# Fitting a nanobody to a peptidase inhibitor family I36 protein

This site on an Actinomycetes peptidase inhibitor family I36 protein poses a mixed chemical problem. Strands and a helix present greasy side chains beside polar groups, so a binder must cover the former while replacing the hydrogen bonds the latter make with water.

Target sequence: MFHKITVSAAAALITLSCVSAGASAQAAAAPSSEALRRAADQCAAGEICFWRDRDYRGTPWRWMPSNGYRDMPGYLHDHVYSFYANVRGCFVDYDPREFRKVNIGDYAMAYDTSFGSRIDAVAVHSAC

Starting nanobody: QGQLVESGGGLVQPGGSLRLSCADAGSTISTYDVGWYRQAPGKERELVARIILQELIVYADFVKGRFTISRDNAKSTLYLQMNSLKPEDTAMYYCAKQRFRGLWATYSYWGQGTRVTVSA

Folding the sequences together gives this model.
């Protein structure tokens, strides 16, 4: 029976790896950063967006200035726990009657700690 | 504190480029949410681009990859690189900073604006 034993010299290991195109280990986004991405993705230009729950969970109710004064849906009365403003507006509490100015770029992830536990309506900014 | 001065606006032809700068001579911008906004005559002010929580970059849909926001914390300067400019980009451009106070952003400082005009 014939057999050949080939002695392989150690070849220099040149590994051409093209799989690391800008790969940095992806750190998990901080909880607040992820919540703000949800809000930014769901709230269009020219809208104020309102969520019943904190941290922009679920589907927002949307308002724009062309809508004028709006009594919020019943599930949002006294229960706007987060909001994201891509336009200015005026938040309204019916009783006692109070207002809060809202500027473009304002947001809250836990608005129940402030006016969100009292809000009932939204209006154009000039109503404040 | 909080003095913001925009520069770099001007007249440019469609398809041209401009780089806007916003200098904060009085403090650092690293502790603020920062952004660029624009306002055309008779329109509401609208977002162009912003940096939230030091890391989240948000662009308005109309930007479509044409503009890039960046900052230089050492120089306390915010930038907007504007490429492929269109006539509908004609507006006053404002920089702003907002102090984030835990649960919500409650305060804004605005520059006086720089005019961008895009016309043939």

All structures here, and all verdicts on binding, come from computation rather than measurement. Each mutant is compared with the parent sequence, the best design so far. Numbering runs sequentially along each chain, and mutations are always in the nanobody.

## CDR2 and its neighbouring loops

What does R50→L + W104→I do? The modelled interaction gets much weaker. In the parent sequence, R50 hydrogen-bonds to the backbone of target G105, and W104 rests on target A108. Leucine cannot make that bond, which may contribute, but the mutant has no reliable pose to inspect.

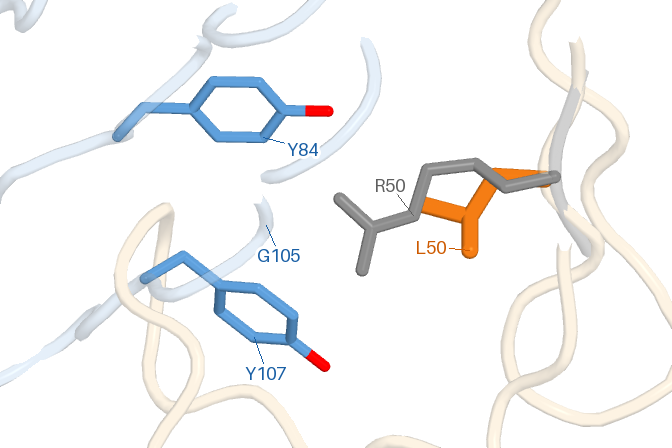
R50→L overlaid on the parent pose near target Y84, G105 and Y107, with the old side chain gray, the new one orange and target residues blue. Each close-up shows one of several predicted models, with close polar atoms joined by dashes; the text follows the consensus of the predictions, so the two can differ.

How does E55→R + L56→V fare? It is computed to be strongly unfavorable. E55 normally hydrogen-bonds to target S33, while L56 lies against L36 and R37 of the same helix. Reversed charge or shorter reach could spoil that fit, though no dependable complex emerges.

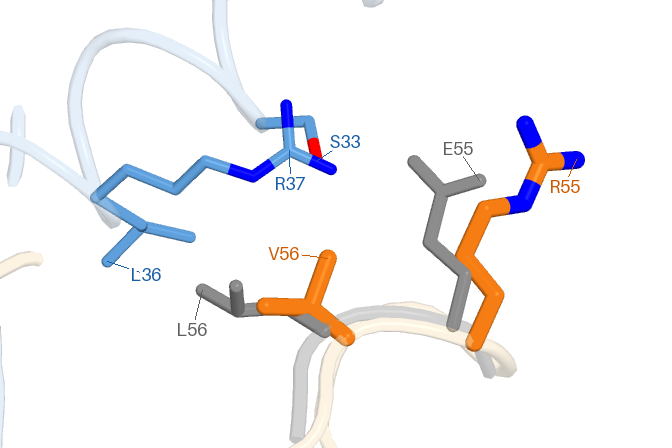
E55→R + L56→V on the parent pose, with target S33, L36 and R37.

What about R50→S + L56→D? Predicted binding weakens sharply, leaving the nanobody's placement uncertain. Serine is probably too short for arginine's bond to target G105, and aspartate puts a charge where leucine covered target L36.

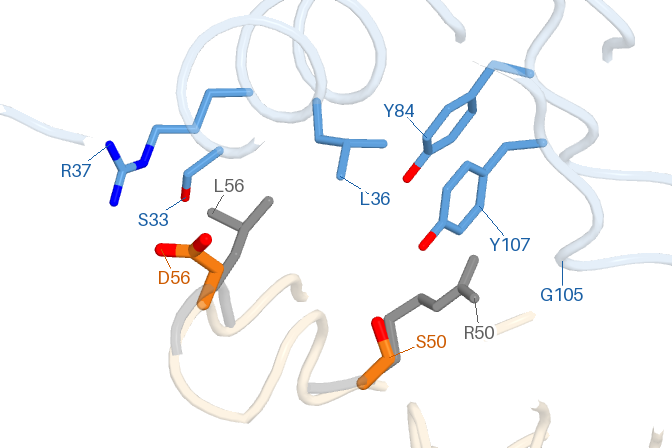
R50→S + L56→D on the parent pose, near target L36, R37, Y84 and G105.

What follows from D33→N + W104→V? The modelled interaction gets much stronger, and this mutant becomes the parent sequence. N33 keeps the hydrogen bond to target Y107, V104 still touches target A108, and binder E55 adds packing against target S33. Shedding charge or bulk may ease the fit, but neither mutation can be credited alone.

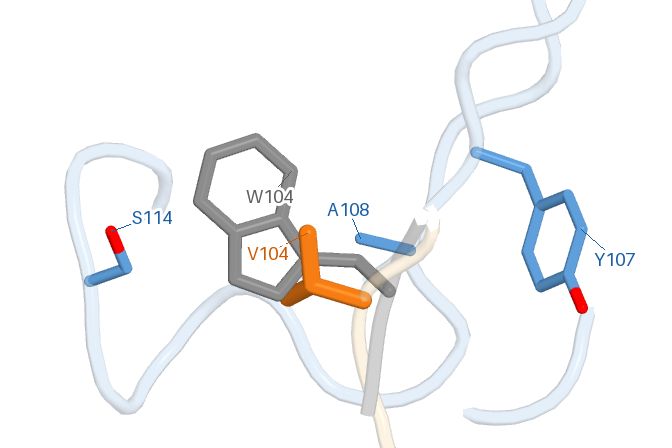
W104→V with target Y107, A108 and S114.

## CDR3 and the surface around target Y107

Does R101→S matter? It is computed to be favorable and joins the parent sequence. Neither arginine nor serine makes a lasting contact with the target, so the contacts do not explain the gain.

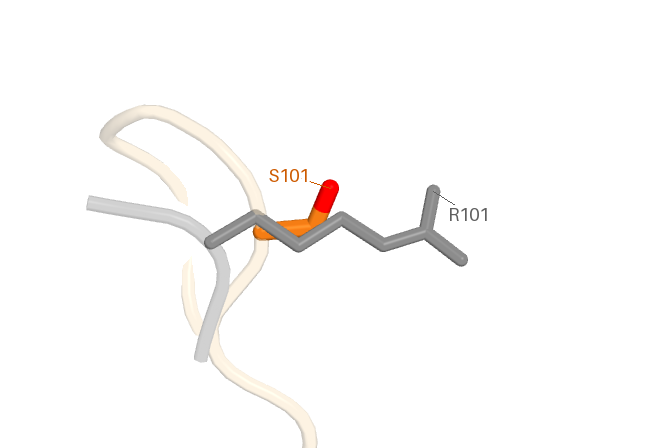
R101→S, with no target residue close enough to draw.

What happens with A105→G? The modelled interaction gets weaker. The backbone hydrogen bond with target Y107 survives, but packing on that residue disappears with alanine's methyl group. The pose shifts, and binder V104 leaves target Y111, its partner in the current parent sequence. Glycine's flexibility may add to the cost.

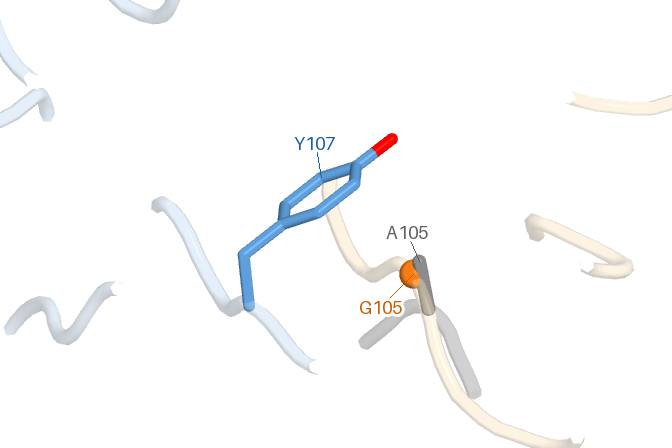
A105→G beside target Y107.

And Q98→N? This is computed to be highly unfavorable. Glutamine hydrogen-bonds to the backbone of target G105 and leans on target Y107, whereas asparagine only grazes target G105 and D106. The nanobody moves, and its R50 loses a hydrogen bond to target Y84. One methylene fewer apparently leaves the amide out of reach.

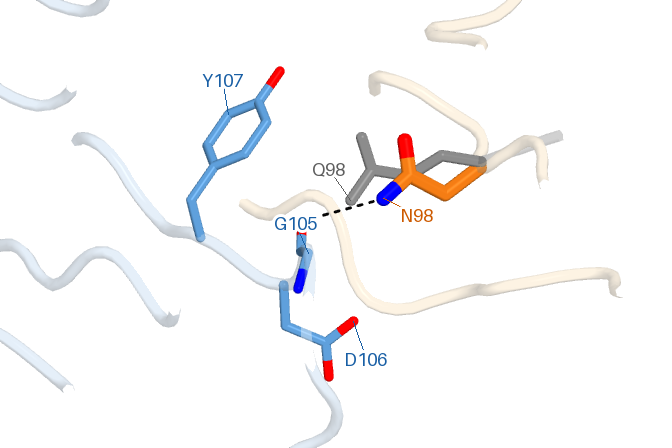
Q98→N with target G105, D106 and Y107.

Does I52→L, nearby in CDR2, change anything? Predicted binding stays about level, so I52 remains. Isoleucine brushes target L36, Y84 and Y107, while leucine settles against L36. Elsewhere, binder L103 gains contact with target M109 as V104 loses target Y111, perhaps an even trade.

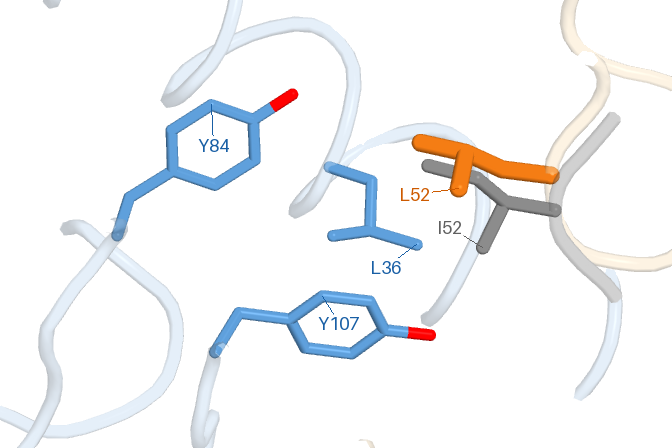
I52→L among target L36, Y84 and Y107.

What comes of N33→G in CDR1? The modelled interaction weakens. Glycine gives up the hydrogen bond to target Y107, which both aspartate and asparagine supply, suggesting that a polar side chain is useful here. Binder L56 and W110 also lose their respective contacts with target R37 and I104.

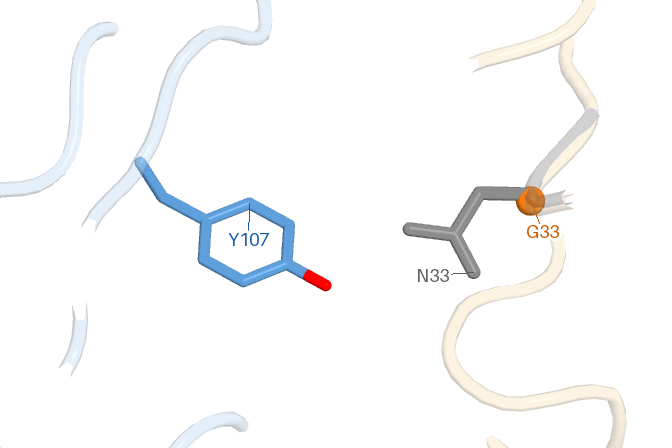
N33→G beside target Y107.

How does L103→D + A105→I compare? The pair is computed to be unfavorable. D103 gains a hydrogen bond to target T113 where leucine only skimmed the surface, and I105 retains alanine's backbone bond and packing with target Y107. These contacts do not explain the decline, although isoleucine's branched bulk might strain the fit.

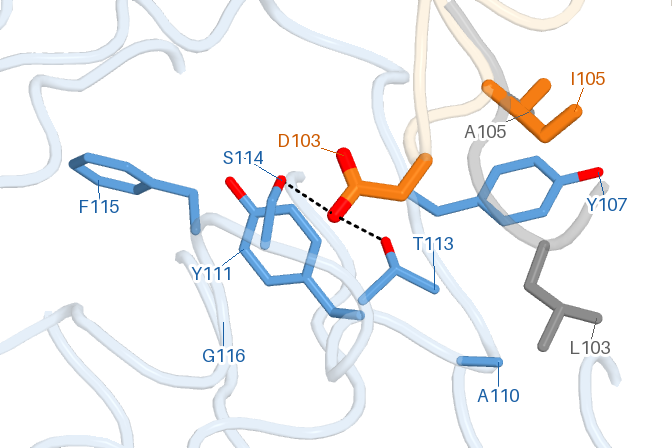
L103→D + A105→I near target Y107, A110 and T113, with the old binder laid onto the new pose.

What is the effect of Q98→P + Y107→K? Modelled binding becomes far weaker, with no trustworthy pose. Proline cannot reproduce glutamine's hydrogen bond to target G105, and lysine replaces the binder tyrosine that rests on that same glycine. Either loss could be responsible.

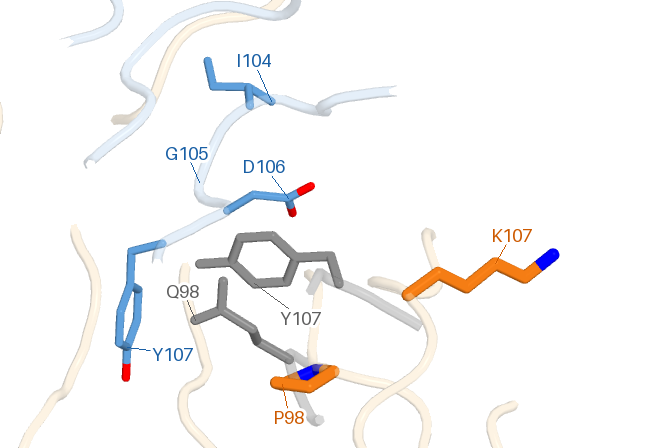
Q98→P + Y107→K on the parent pose, with target I104, G105, D106 and Y107.

## Along the target's N-terminal strand

What does I57→T + Y59→E bring? The modelled interaction gets weaker. Both positions keep their backbone hydrogen bonds, to target S8 and T6 respectively, and threonine even adds packing on S8. Binder V104 trades target Y111 for A108, but the contacts offer no clear cause.

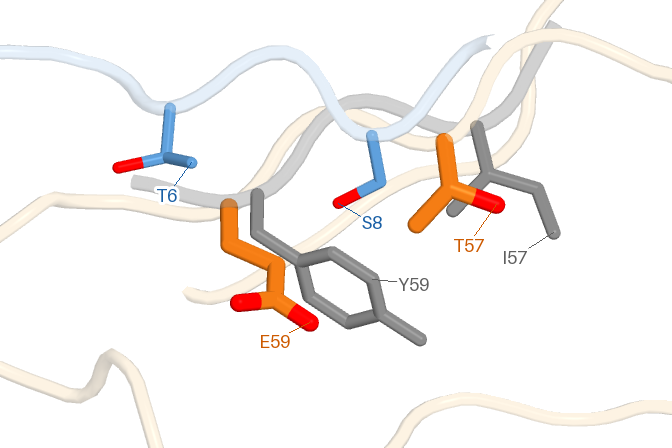
I57→T + Y59→E alongside target T6 and S8.

How about Y59→L + V104→L? It is computed to be roughly neutral and is not carried forward. L59 maintains the bond with target T6, as a main-chain contact can with a different side chain. L104 lies against target F83 instead of Y111, exchanging one aromatic partner for another.

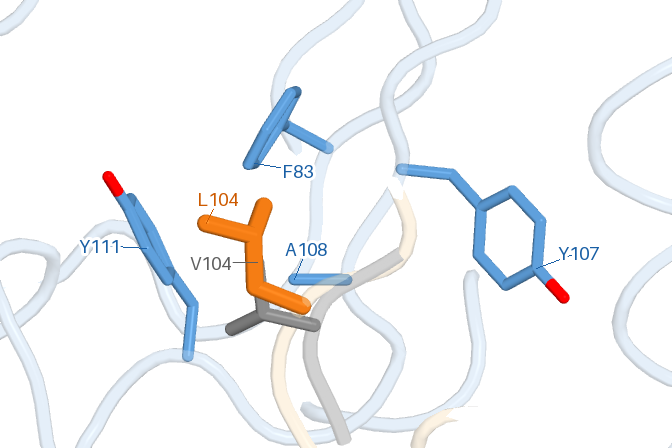
V104→L with target F83, Y107, A108 and Y111.

## Target G105 and the stretch beyond it

Does Y107→F make a difference? The modelled interaction is essentially unchanged, and the parent sequence keeps tyrosine. The pose shifts, with the ring leaving target G105 and only brushing target D106. Binder R50 now packs against that glycine, which may compensate.

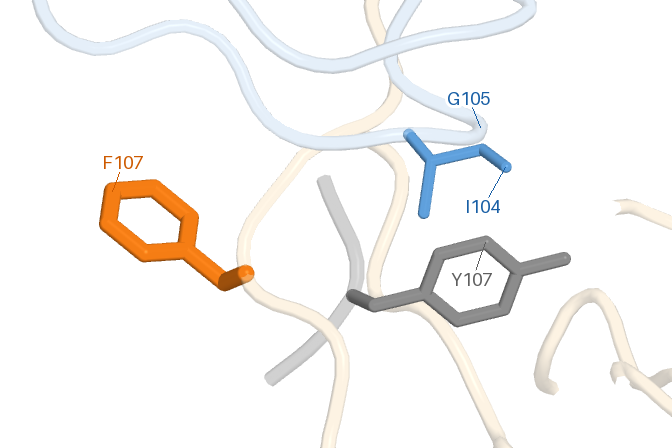
Y107→F near target I104 and G105.

What does R50→H + Y107→W do? It is computed to be very unfavorable, and no convincing complex forms. Histidine probably cannot span arginine's bonds to target Y84 and G105, while tryptophan may crowd the spot where tyrosine met G105. Their effects cannot be separated here.

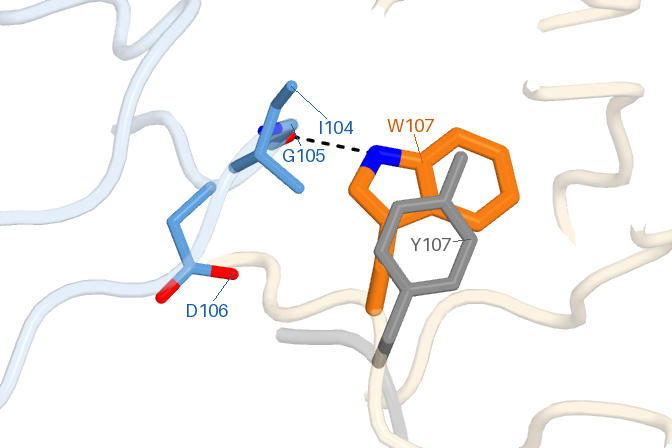
Y107→W with target I104, G105 and D106.

What about L103→D alone? Predicted binding holds about steady, and leucine stays. Aspartate rests on target A110, where leucine made only glancing contacts. This tolerance suggests that the earlier decline with L103→D + A105→I comes from isoleucine or from the combination.

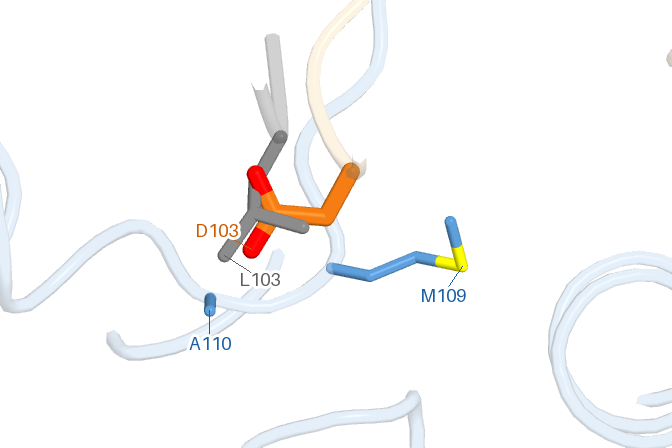
L103→D beside target M109 and A110.

How does L103→E + V104→P turn out? The modelled interaction gets weaker. E103 gains a hydrogen bond to target S114, and P104 touches target F83, V102 and D106 as well as Y111. However, the pose shifts: binder A105 loses its backbone bond and packing with target Y107, and R50 loses target Y84. Proline may bend the loop out of register, at a cost the new contacts cannot repay.

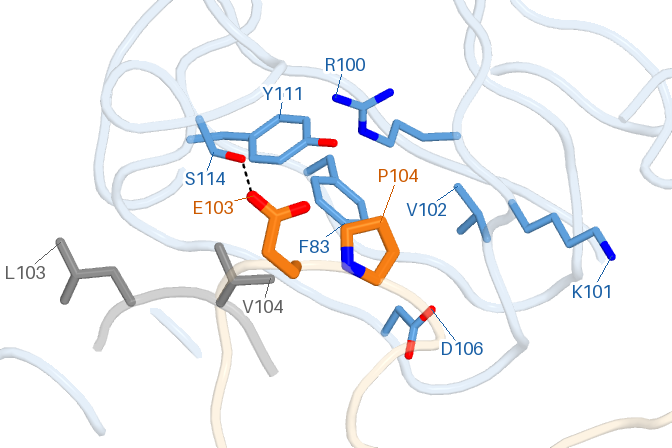
L103→E + V104→P near target F83, V102, D106, Y111 and S114, with the old binder laid onto the new pose.

And R50→N? The mutation is computed to be unfavorable. Arginine bridges target Y84 and the backbone of G105, whereas asparagine holds no stable contact. Polarity alone seems insufficient without length, consistent with the mutants carrying leucine, serine or histidine here.

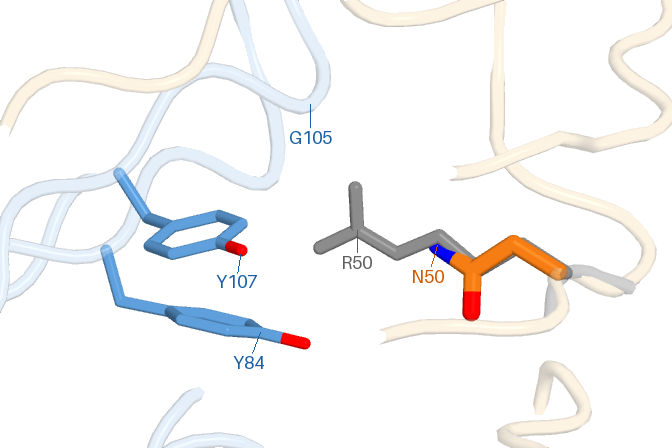
R50→N with target Y84, G105 and Y107.

## The whole interface

The best design in the series carries D33→N + W104→V + R101→S. Its modelled interaction is much stronger than the starting nanobody's, and its interface is predicted with confidence.

Its sequence: QGQLVESGGGLVQPGGSLRLSCADAGSTISTYNVGWYRQAPGKERELVARIILQELIVYADFVKGRFTISRDNAKSTLYLQMNSLKPEDTAMYYCAKQRFSGLVATYSYWGQGTRVTVSA

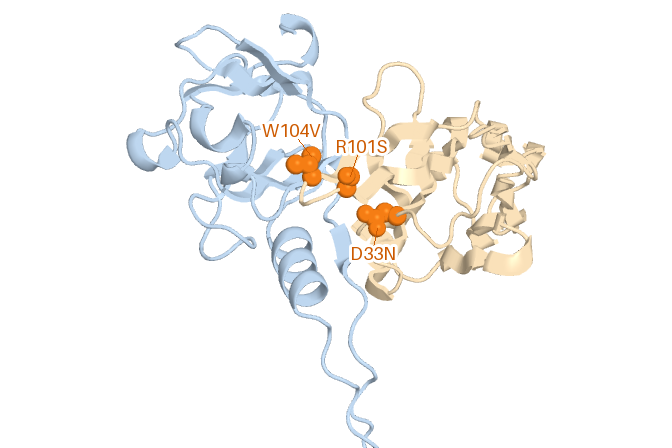
The final complex, with the target pale blue, the binder pale orange and side chains that differ from the start as orange spheres.

The predictions favor a binder that grips the target strand around G105 and Y107. That calls for long hydrogen-bonding side chains at binder R50 and Q98, a small polar one at N33, and alanine at 105, where the backbones pair. Around this core, binder L53 and L56 give the target helix a nonpolar cover, E55 bonds to target S33, and I57 and Y59 pair with the target's N-terminal strand.

In CDR3, the models favor serine over arginine at 101 and accept valine or leucine at 104. They also tolerate leucine at binder position 52, aspartate at 103 and phenylalanine at 107. They disfavor shortening R50 or Q98 and placing glycine at 33 or 105. On the less certain evidence of paired mutations, they also argue against proline at 98 or 104, a bulky residue at 105, and acidic replacements for L56 or Y59.